Interviewer: The target is an SCP2 domain-containing protein from Pyrobaculum.

Target sequence: MFKPTQGWASGLCKNLQYEGAEGVFVIRAVNAPLEISKTGVLTLLLEFVGGKCSRALLAEGDQNGDYIIEGNYDVFMKIFEGSLPAFAAFALGKIRLVKGSLSRLADYMPLALAIVEEARRVAGYK

Starting minibinder sequence: SELVKLIVFVFRKLERILERRVKDDEEKERFLEEFERYFEELLEALEDGDSGGDSEEFLELMAEIDELFLRMARVIERQRR

Co-folded model of the target and the binder:
Amino acid sequence: MFKPTQGWASGLCKNLQYEGAEGVFVIRAVNAPLEISKTGVLTLLLEFVGGKCSRALLAEGDQNGDYIIEGNYDVFMKIFEGSLPAFAAFALGKIRLVKGSLSRLADYMPLALAIVEEARRVAGYK
Amino acid sequence: SELVKLIVFVFRKLERILERRVKDDEEKERFLEEFERYFEELLEALEDGDSGGDSEEFLELMAEIDELFLRMARVIERQRR
């Protein structure tokens, strides 16, 4: 079973580029198993500066950012495994934007899918 | 319906992304044609009222849309060079 680590977070950040990308994107996984997070919350933070991912942090507990996308841990794991399309998860309300502008986030749809794909690759699903 | 509204919103955003970010006109037209086909099929499936979004057809269409956005990201990155 894939288990997220700081090494995975740093690895997926390494090759992420998207022209004009700027800001801090936060993926907040709630209801995480105890062996994953003592708080039940696992947060992936990716910061983009000048179109490149400049910083990645995997943390137990909350992190702030410009956009926070929240959902159950098992939903995010299905997205990374490839068994649940990311757009479907969002459209069905299984993940949701809890901070930031939806209009601005939607401009990043191609980047969002690049993040998912890179996360899968670094985890070894591809 | 809220799901239909979201799908239409995303499609309109896609048109703007293509206009602003994809330089080659033939690639723009190819992306637009593929996205229009999948979005029309998706909206038609939802209008029929067969499923609230957990049908195999719905998930397959969403996976295709995911893949198209990923391909678009790769085109945009390639153009930046």

Designer: All structures and outcomes here are computed predictions, not measurements.

Interviewer: The first mutant of the binder is I65T+D66A+E77L. What happens?

Designer: It is predicted to destabilize the complex severely, leaving no reliable binding arrangement. In the starting design, these third-helix residues all meet the target: I65 rests against F87, E77 against Q17, and D66 hydrogen-bonds to the backbone of A86 and F87. Alanine cannot make those bonds, a plausible cause, though the substitutions are not separated. The starting design remains the running best.

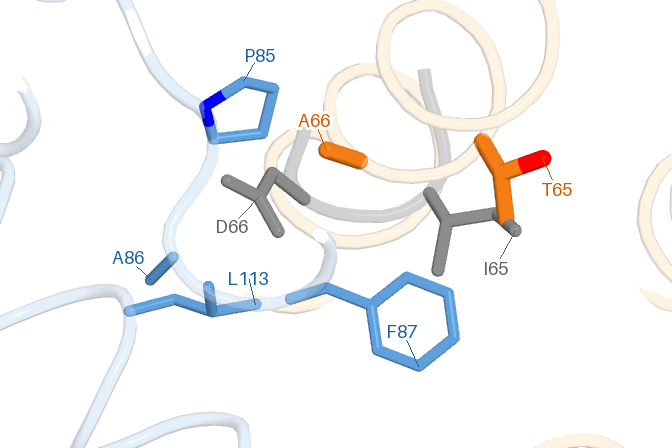
D66A and I65T near target P85, A86, F87 and L113, with old side chains gray, new ones orange and target residues blue. These views use one predicted model apiece and draw its polar contacts as dashes; the text follows the consensus of the predictions, so the two can differ.

Interviewer: What about A73Y?

Designer: This is predicted to stabilize the complex. Alanine, on the third helix, touches only target P110. Tyrosine also reaches Y18, L111 and A114 and hydrogen-bonds to the backbone of Q17, while binder R21 gains a hydrogen bond to target Y18. The ring seems to fill unused space, with a polar tip suited to the adjoining loop. This becomes the running best.

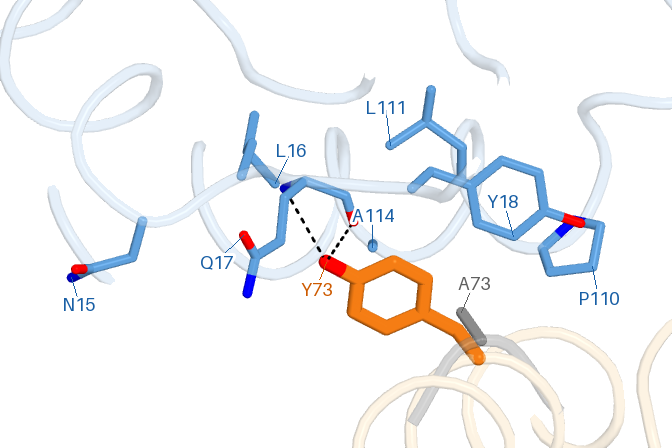
A73Y with target Q17, Y18, P110, L111 and A114.

Interviewer: And V10L+M62F+F69A on top of that?

Designer: Predicted stability is about the same. F62 adds target A91 to methionine's contacts, and L10, on the first helix, moves from target F87 to M109. Shrinking binder F69 gives up target M109 and P110 but picks up F87. Larger side chains may be compensating for the smaller one. The running best stays.

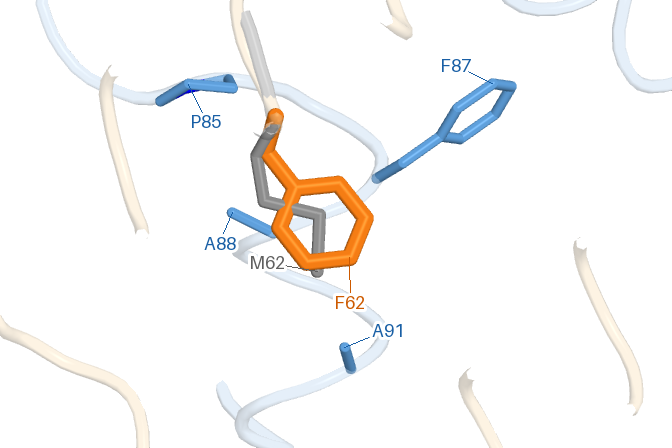
M62F with target P85, F87, A88 and A91.

Interviewer: How does L6S+V10A+G53M fare?

Designer: It is predicted to destabilize the complex, so it is dropped. On the first helix, S6 keeps target A91 but loses F90, and A10 still touches F87. M53, in a loop, finds no lasting partner. Binder K13 and R74 also lose their salt bridges. Thinning neighboring hydrophobic side chains may loosen the fit, but replacing a flexible glycine could matter too.

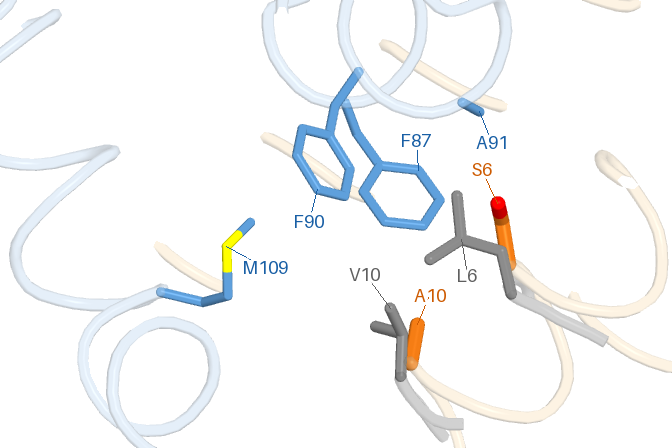
L6S and V10A with target F87, F90, A91 and M109.

Interviewer: What does K13D do?

Designer: The prediction is that it destabilizes the complex. Lysine, on the first helix, hydrogen-bonds to target S103 and forms a salt bridge with D107. Aspartate only grazes S103 and A106, and is probably both too short and unfavorably charged beside D107. Binder R20 and R21 pair with D107 instead, apparently without making up the loss. K13 stays.

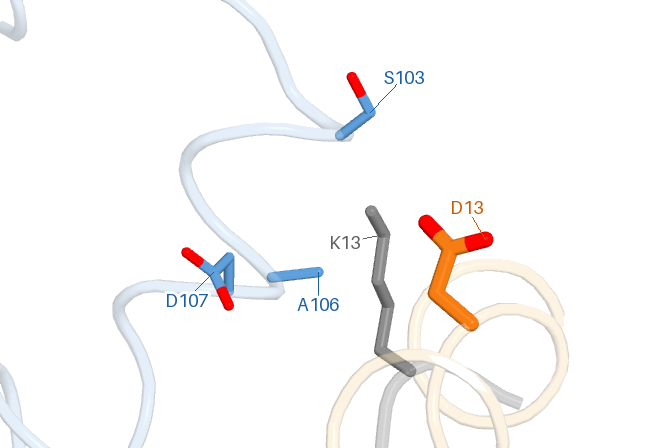
K13D with target S103, A106 and D107.

Interviewer: Next is M62L+L70W+R74H.

Designer: These third-helix substitutions are together predicted to destabilize the complex and are not kept. L62 loses target P85, W70 loses A114 despite its bulk, and H74 lacks arginine's salt bridge to E117. Binder F58 also leaves target L92. A poorer fit of shapes is plausible, though no single substitution can be blamed.

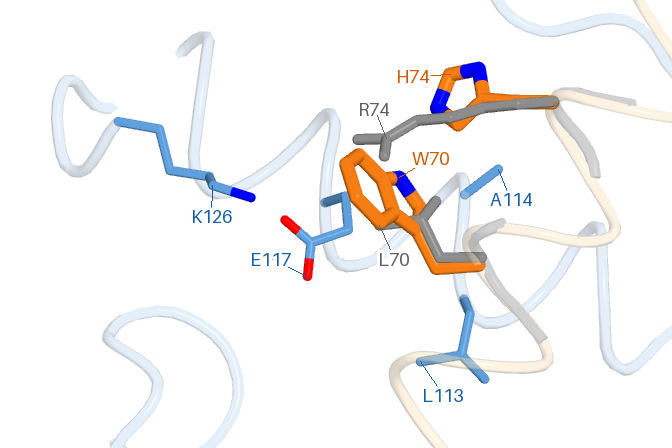
L70W and R74H with target L113, A114, E117 and K126.

Interviewer: And L14A+E77R+R80N?

Designer: This mutant is predicted to stabilize the complex and becomes the running best. Near the end of the third helix, R77 still lies against target Q17, but its hydrogen bond goes to the backbone of N15 instead of to Q17. N80 replaces a salt bridge to target E19 with a hydrogen bond. Binder position 14 has no regular target partner either way. The polar pair may suit this loop better, but the credit belongs to the set.

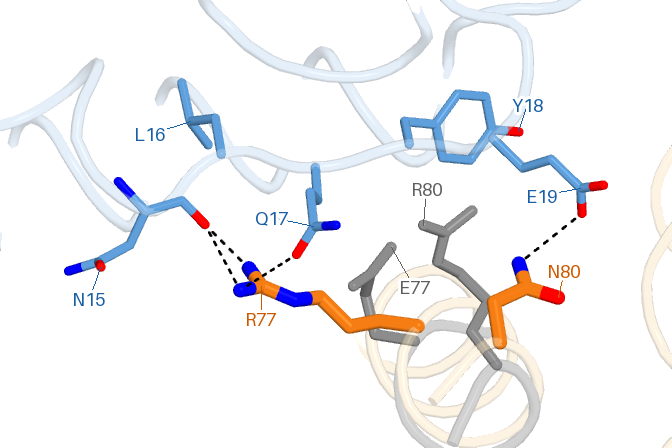
E77R and R80N with the target loop from N15 to E19.

Interviewer: Does M72L change anything?

Designer: The predicted complex is about as stable as before. On the third helix, methionine brushes target P110 and leucine sits against it more fully. Swapping these similarly sized hydrophobic residues apparently matters little, and M72 stays.

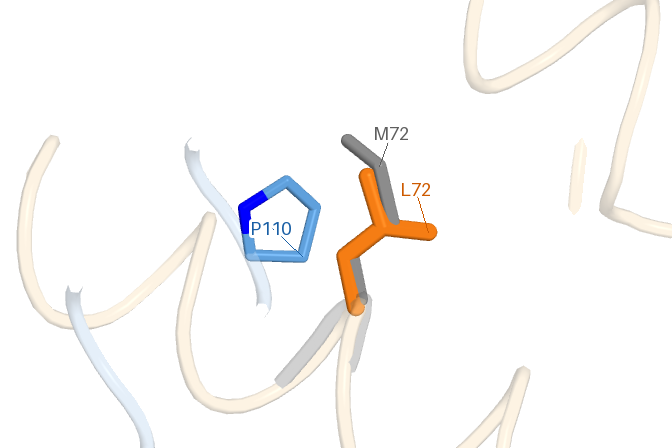
M72L beside target P110.

Interviewer: What about L3T?

Designer: No real change is predicted. Near the start of the first helix, leucine leans on target A91, whereas threonine hydrogen-bonds to its backbone. One modest contact seems to substitute for another, so the running best is unchanged.

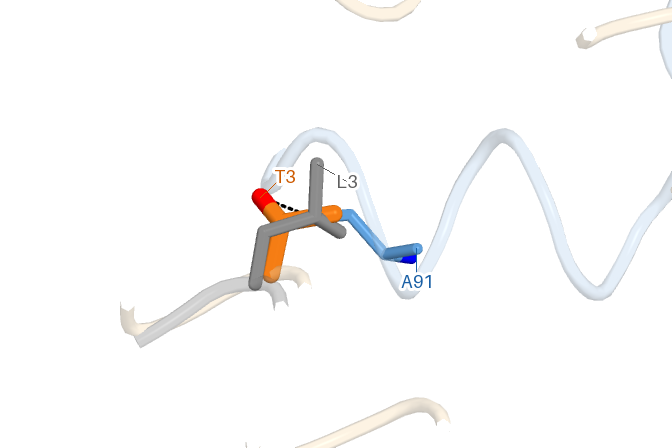
L3T beside target A91.

Interviewer: And R74Y?

Designer: It is predicted neither to stabilize nor to destabilize the complex. The salt bridge to target E117 disappears, and tyrosine only skims that residue. Charge pairs exposed to water often contribute little, which may apply here. R74 is retained.

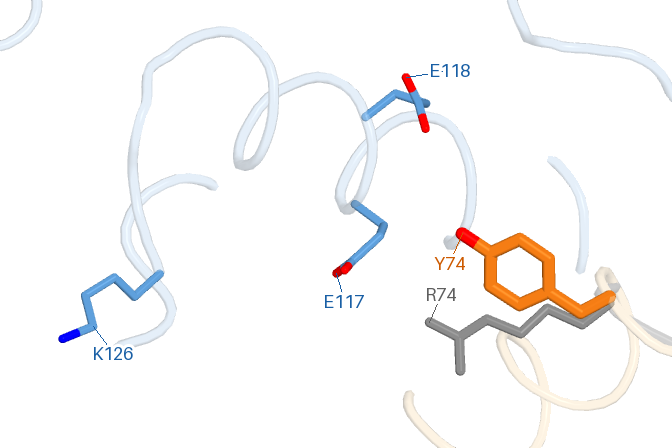
R74Y with target E117, E118 and K126.

Interviewer: How about L6A+R16E+M62F?

Designer: Predicted stability holds level. A6 loses target F90, but binder F9 and V10 now reach it, and F62 again adds target A91. Binder position 16 has no settled contact with either charge. Neighbors appear to cover for the missing leucine. The mutant is not carried forward.

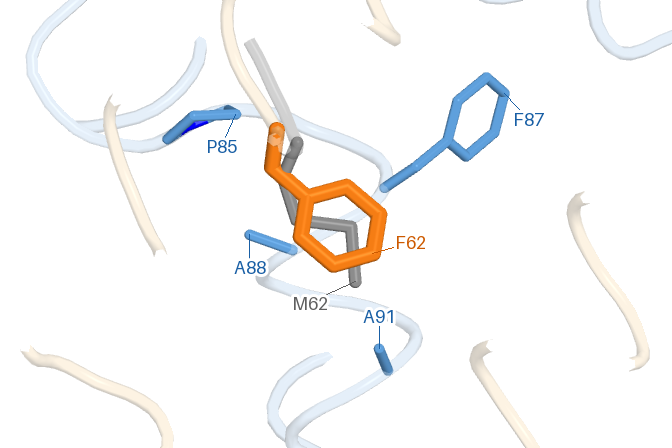
M62F beside target P85, F87, A88 and A91.

Interviewer: What comes of L32R?

Designer: It leaves the prediction essentially unchanged. Position 32 is on the binder's second helix, where neither leucine nor arginine engages the target, so the added charge has no evident partner. L32 stays.

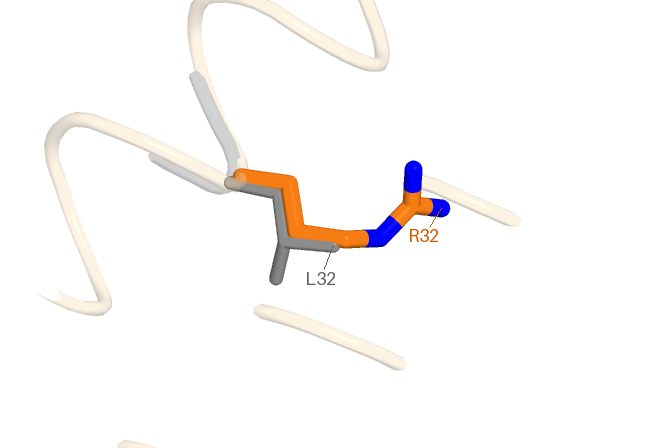
L32R, with no target residue near enough to be drawn.

Interviewer: And S1M?

Designer: Again, no appreciable shift is predicted. Serine at the binder's tip has no lasting contact, and methionine just grazes target L102. A chain end is probably too mobile to gain much from that, and serine is kept.

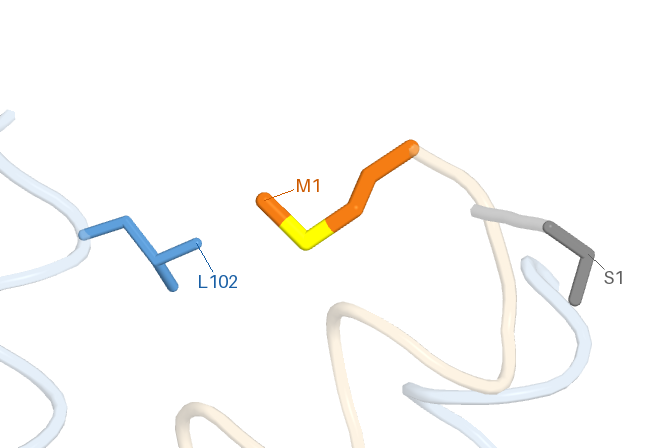
S1M near target L102, with the old binder overlaid on the new pose.

Interviewer: What if it is combined, as S1M+L3T+E36K?

Designer: The combination is predicted to match the running best, without replacing it. T3 touches target A91 and again hydrogen-bonds to its backbone. M1 now has no consistent contact, and binder position 36, on the second helix, has none before or after its charge is reversed.

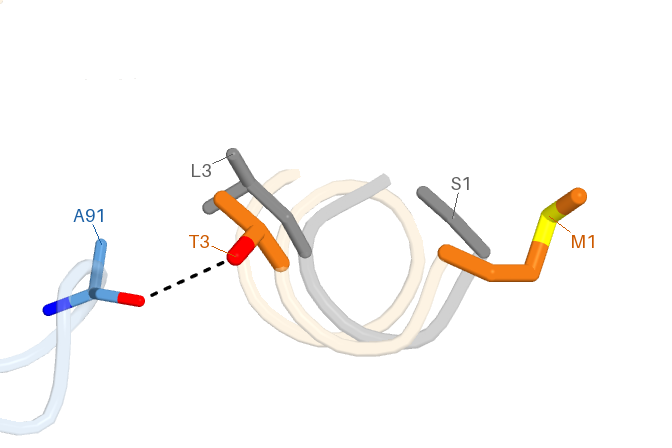
L3T and S1M with target A91.

Interviewer: What does L6A do alone?

Designer: Its predicted effect is negligible. Alanine keeps target A91, and binder F9 and V10 again take over F90, although V10 leaves target F87. Leucine's bulk therefore seems dispensable on its own. The earlier setback with L6S may reflect serine's polarity or the accompanying substitutions. L6 stays.

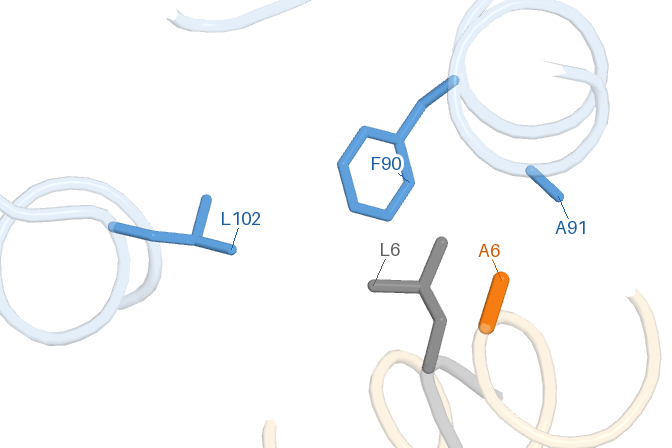
L6A with target F90, A91 and L102.

Interviewer: And R21Q?

Designer: The complex is predicted to be similarly stable. Arginine, on the first helix, lies against target Y18 and hydrogen-bonds to it and to the backbone of E19. Glutamine keeps only the bond to Y18, suggesting that a positive charge is unnecessary here. The running best stands.

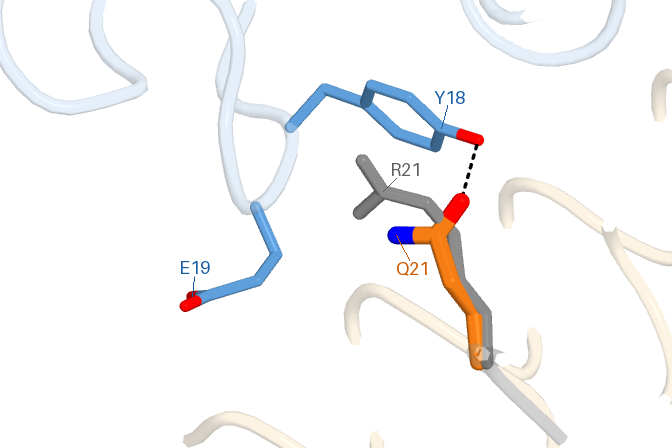
R21Q with target Y18 and E19.

Interviewer: How does D25E+E40S+R77E turn out?

Designer: There is little predicted difference, and it is not adopted. Binder positions 25 and 40, on the second helix, make no sustained target contact. Restoring E77 removes the hydrogen bond to target N15 and leaves only a glancing touch on Q17. That casts doubt on R77 alone explaining the earlier gain.

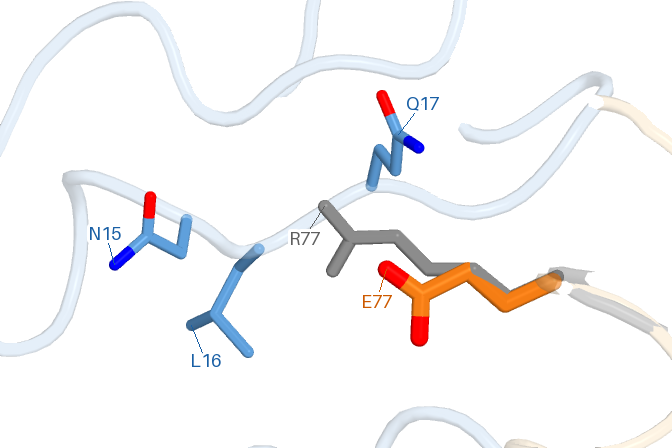
R77E with target N15, L16 and Q17.

Interviewer: And L6Y+F58Y+R74L?

Designer: Predicted stability stays about even, so the running best holds. Y6 adds target F87 to leucine's contacts with F90 and A91. On the third helix, Y58 loses target L92 and L74 loses the salt bridge to E117. Gains and losses may cancel, or each may be small.

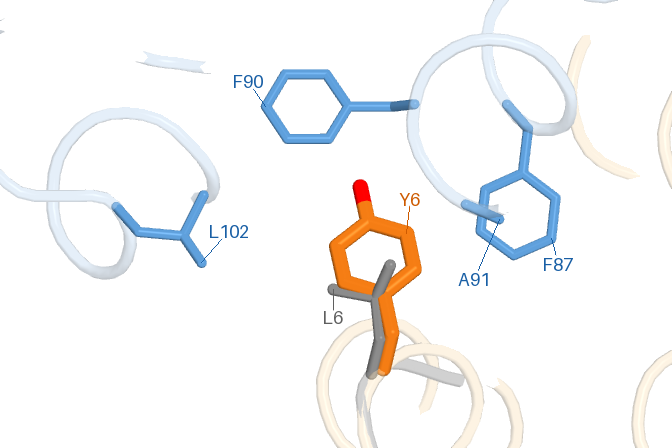
L6Y with target F87, F90, A91 and L102.

Interviewer: Which design is best overall?

Designer: The one carrying L14A+A73Y+E77R+R80N. It is predicted to form a more stable complex than the starting design, with a confidently modelled interface.

Final sequence: SELVKLIVFVFRKAERILERRVKDDEEKERFLEEFERYFEELLEALEDGDSGGDSEEFLELMAEIDELFLRMYRVIRRQNR

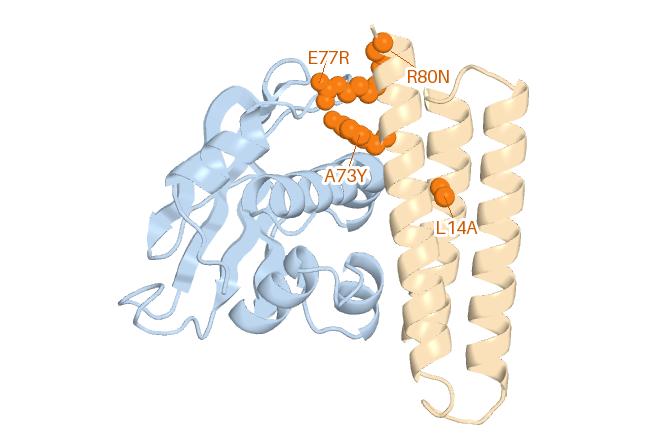
The whole final complex, with the target pale blue, the binder pale orange and side chains that differ from the start as orange spheres.

Interviewer: So what does this target want from a binder?

Designer: The predictions favor hydrophobic packing by the first and third helices, supported by well-placed polar groups. Binder V10, M62 and I65 gather around target F87, while F69 and L70 cover the stretch from M109 to A114. The clearest individual preferences are tyrosine at binder position 73, reaching from target P110 to the Q17 backbone, and lysine rather than aspartate at 13, facing target S103 and D107. Binder D66, bonded to the target backbone at A86 and F87, looks worth preserving, though it is never changed alone. Polar R77 and N80 suit the target loop from N15 to E19, but are favored only as a set with A14.

Binder positions 1, 3, 6, 21, 32, 72 and 74 each tolerate a substitution, so an extra touch or a salt bridge need not improve predicted stability. The predictions argue against a negative charge at 13 and, less specifically, against the combinations that strip side chains at 65 and 66, shrink 6 and 10 together, or reshape 62, 70 and 74 at once.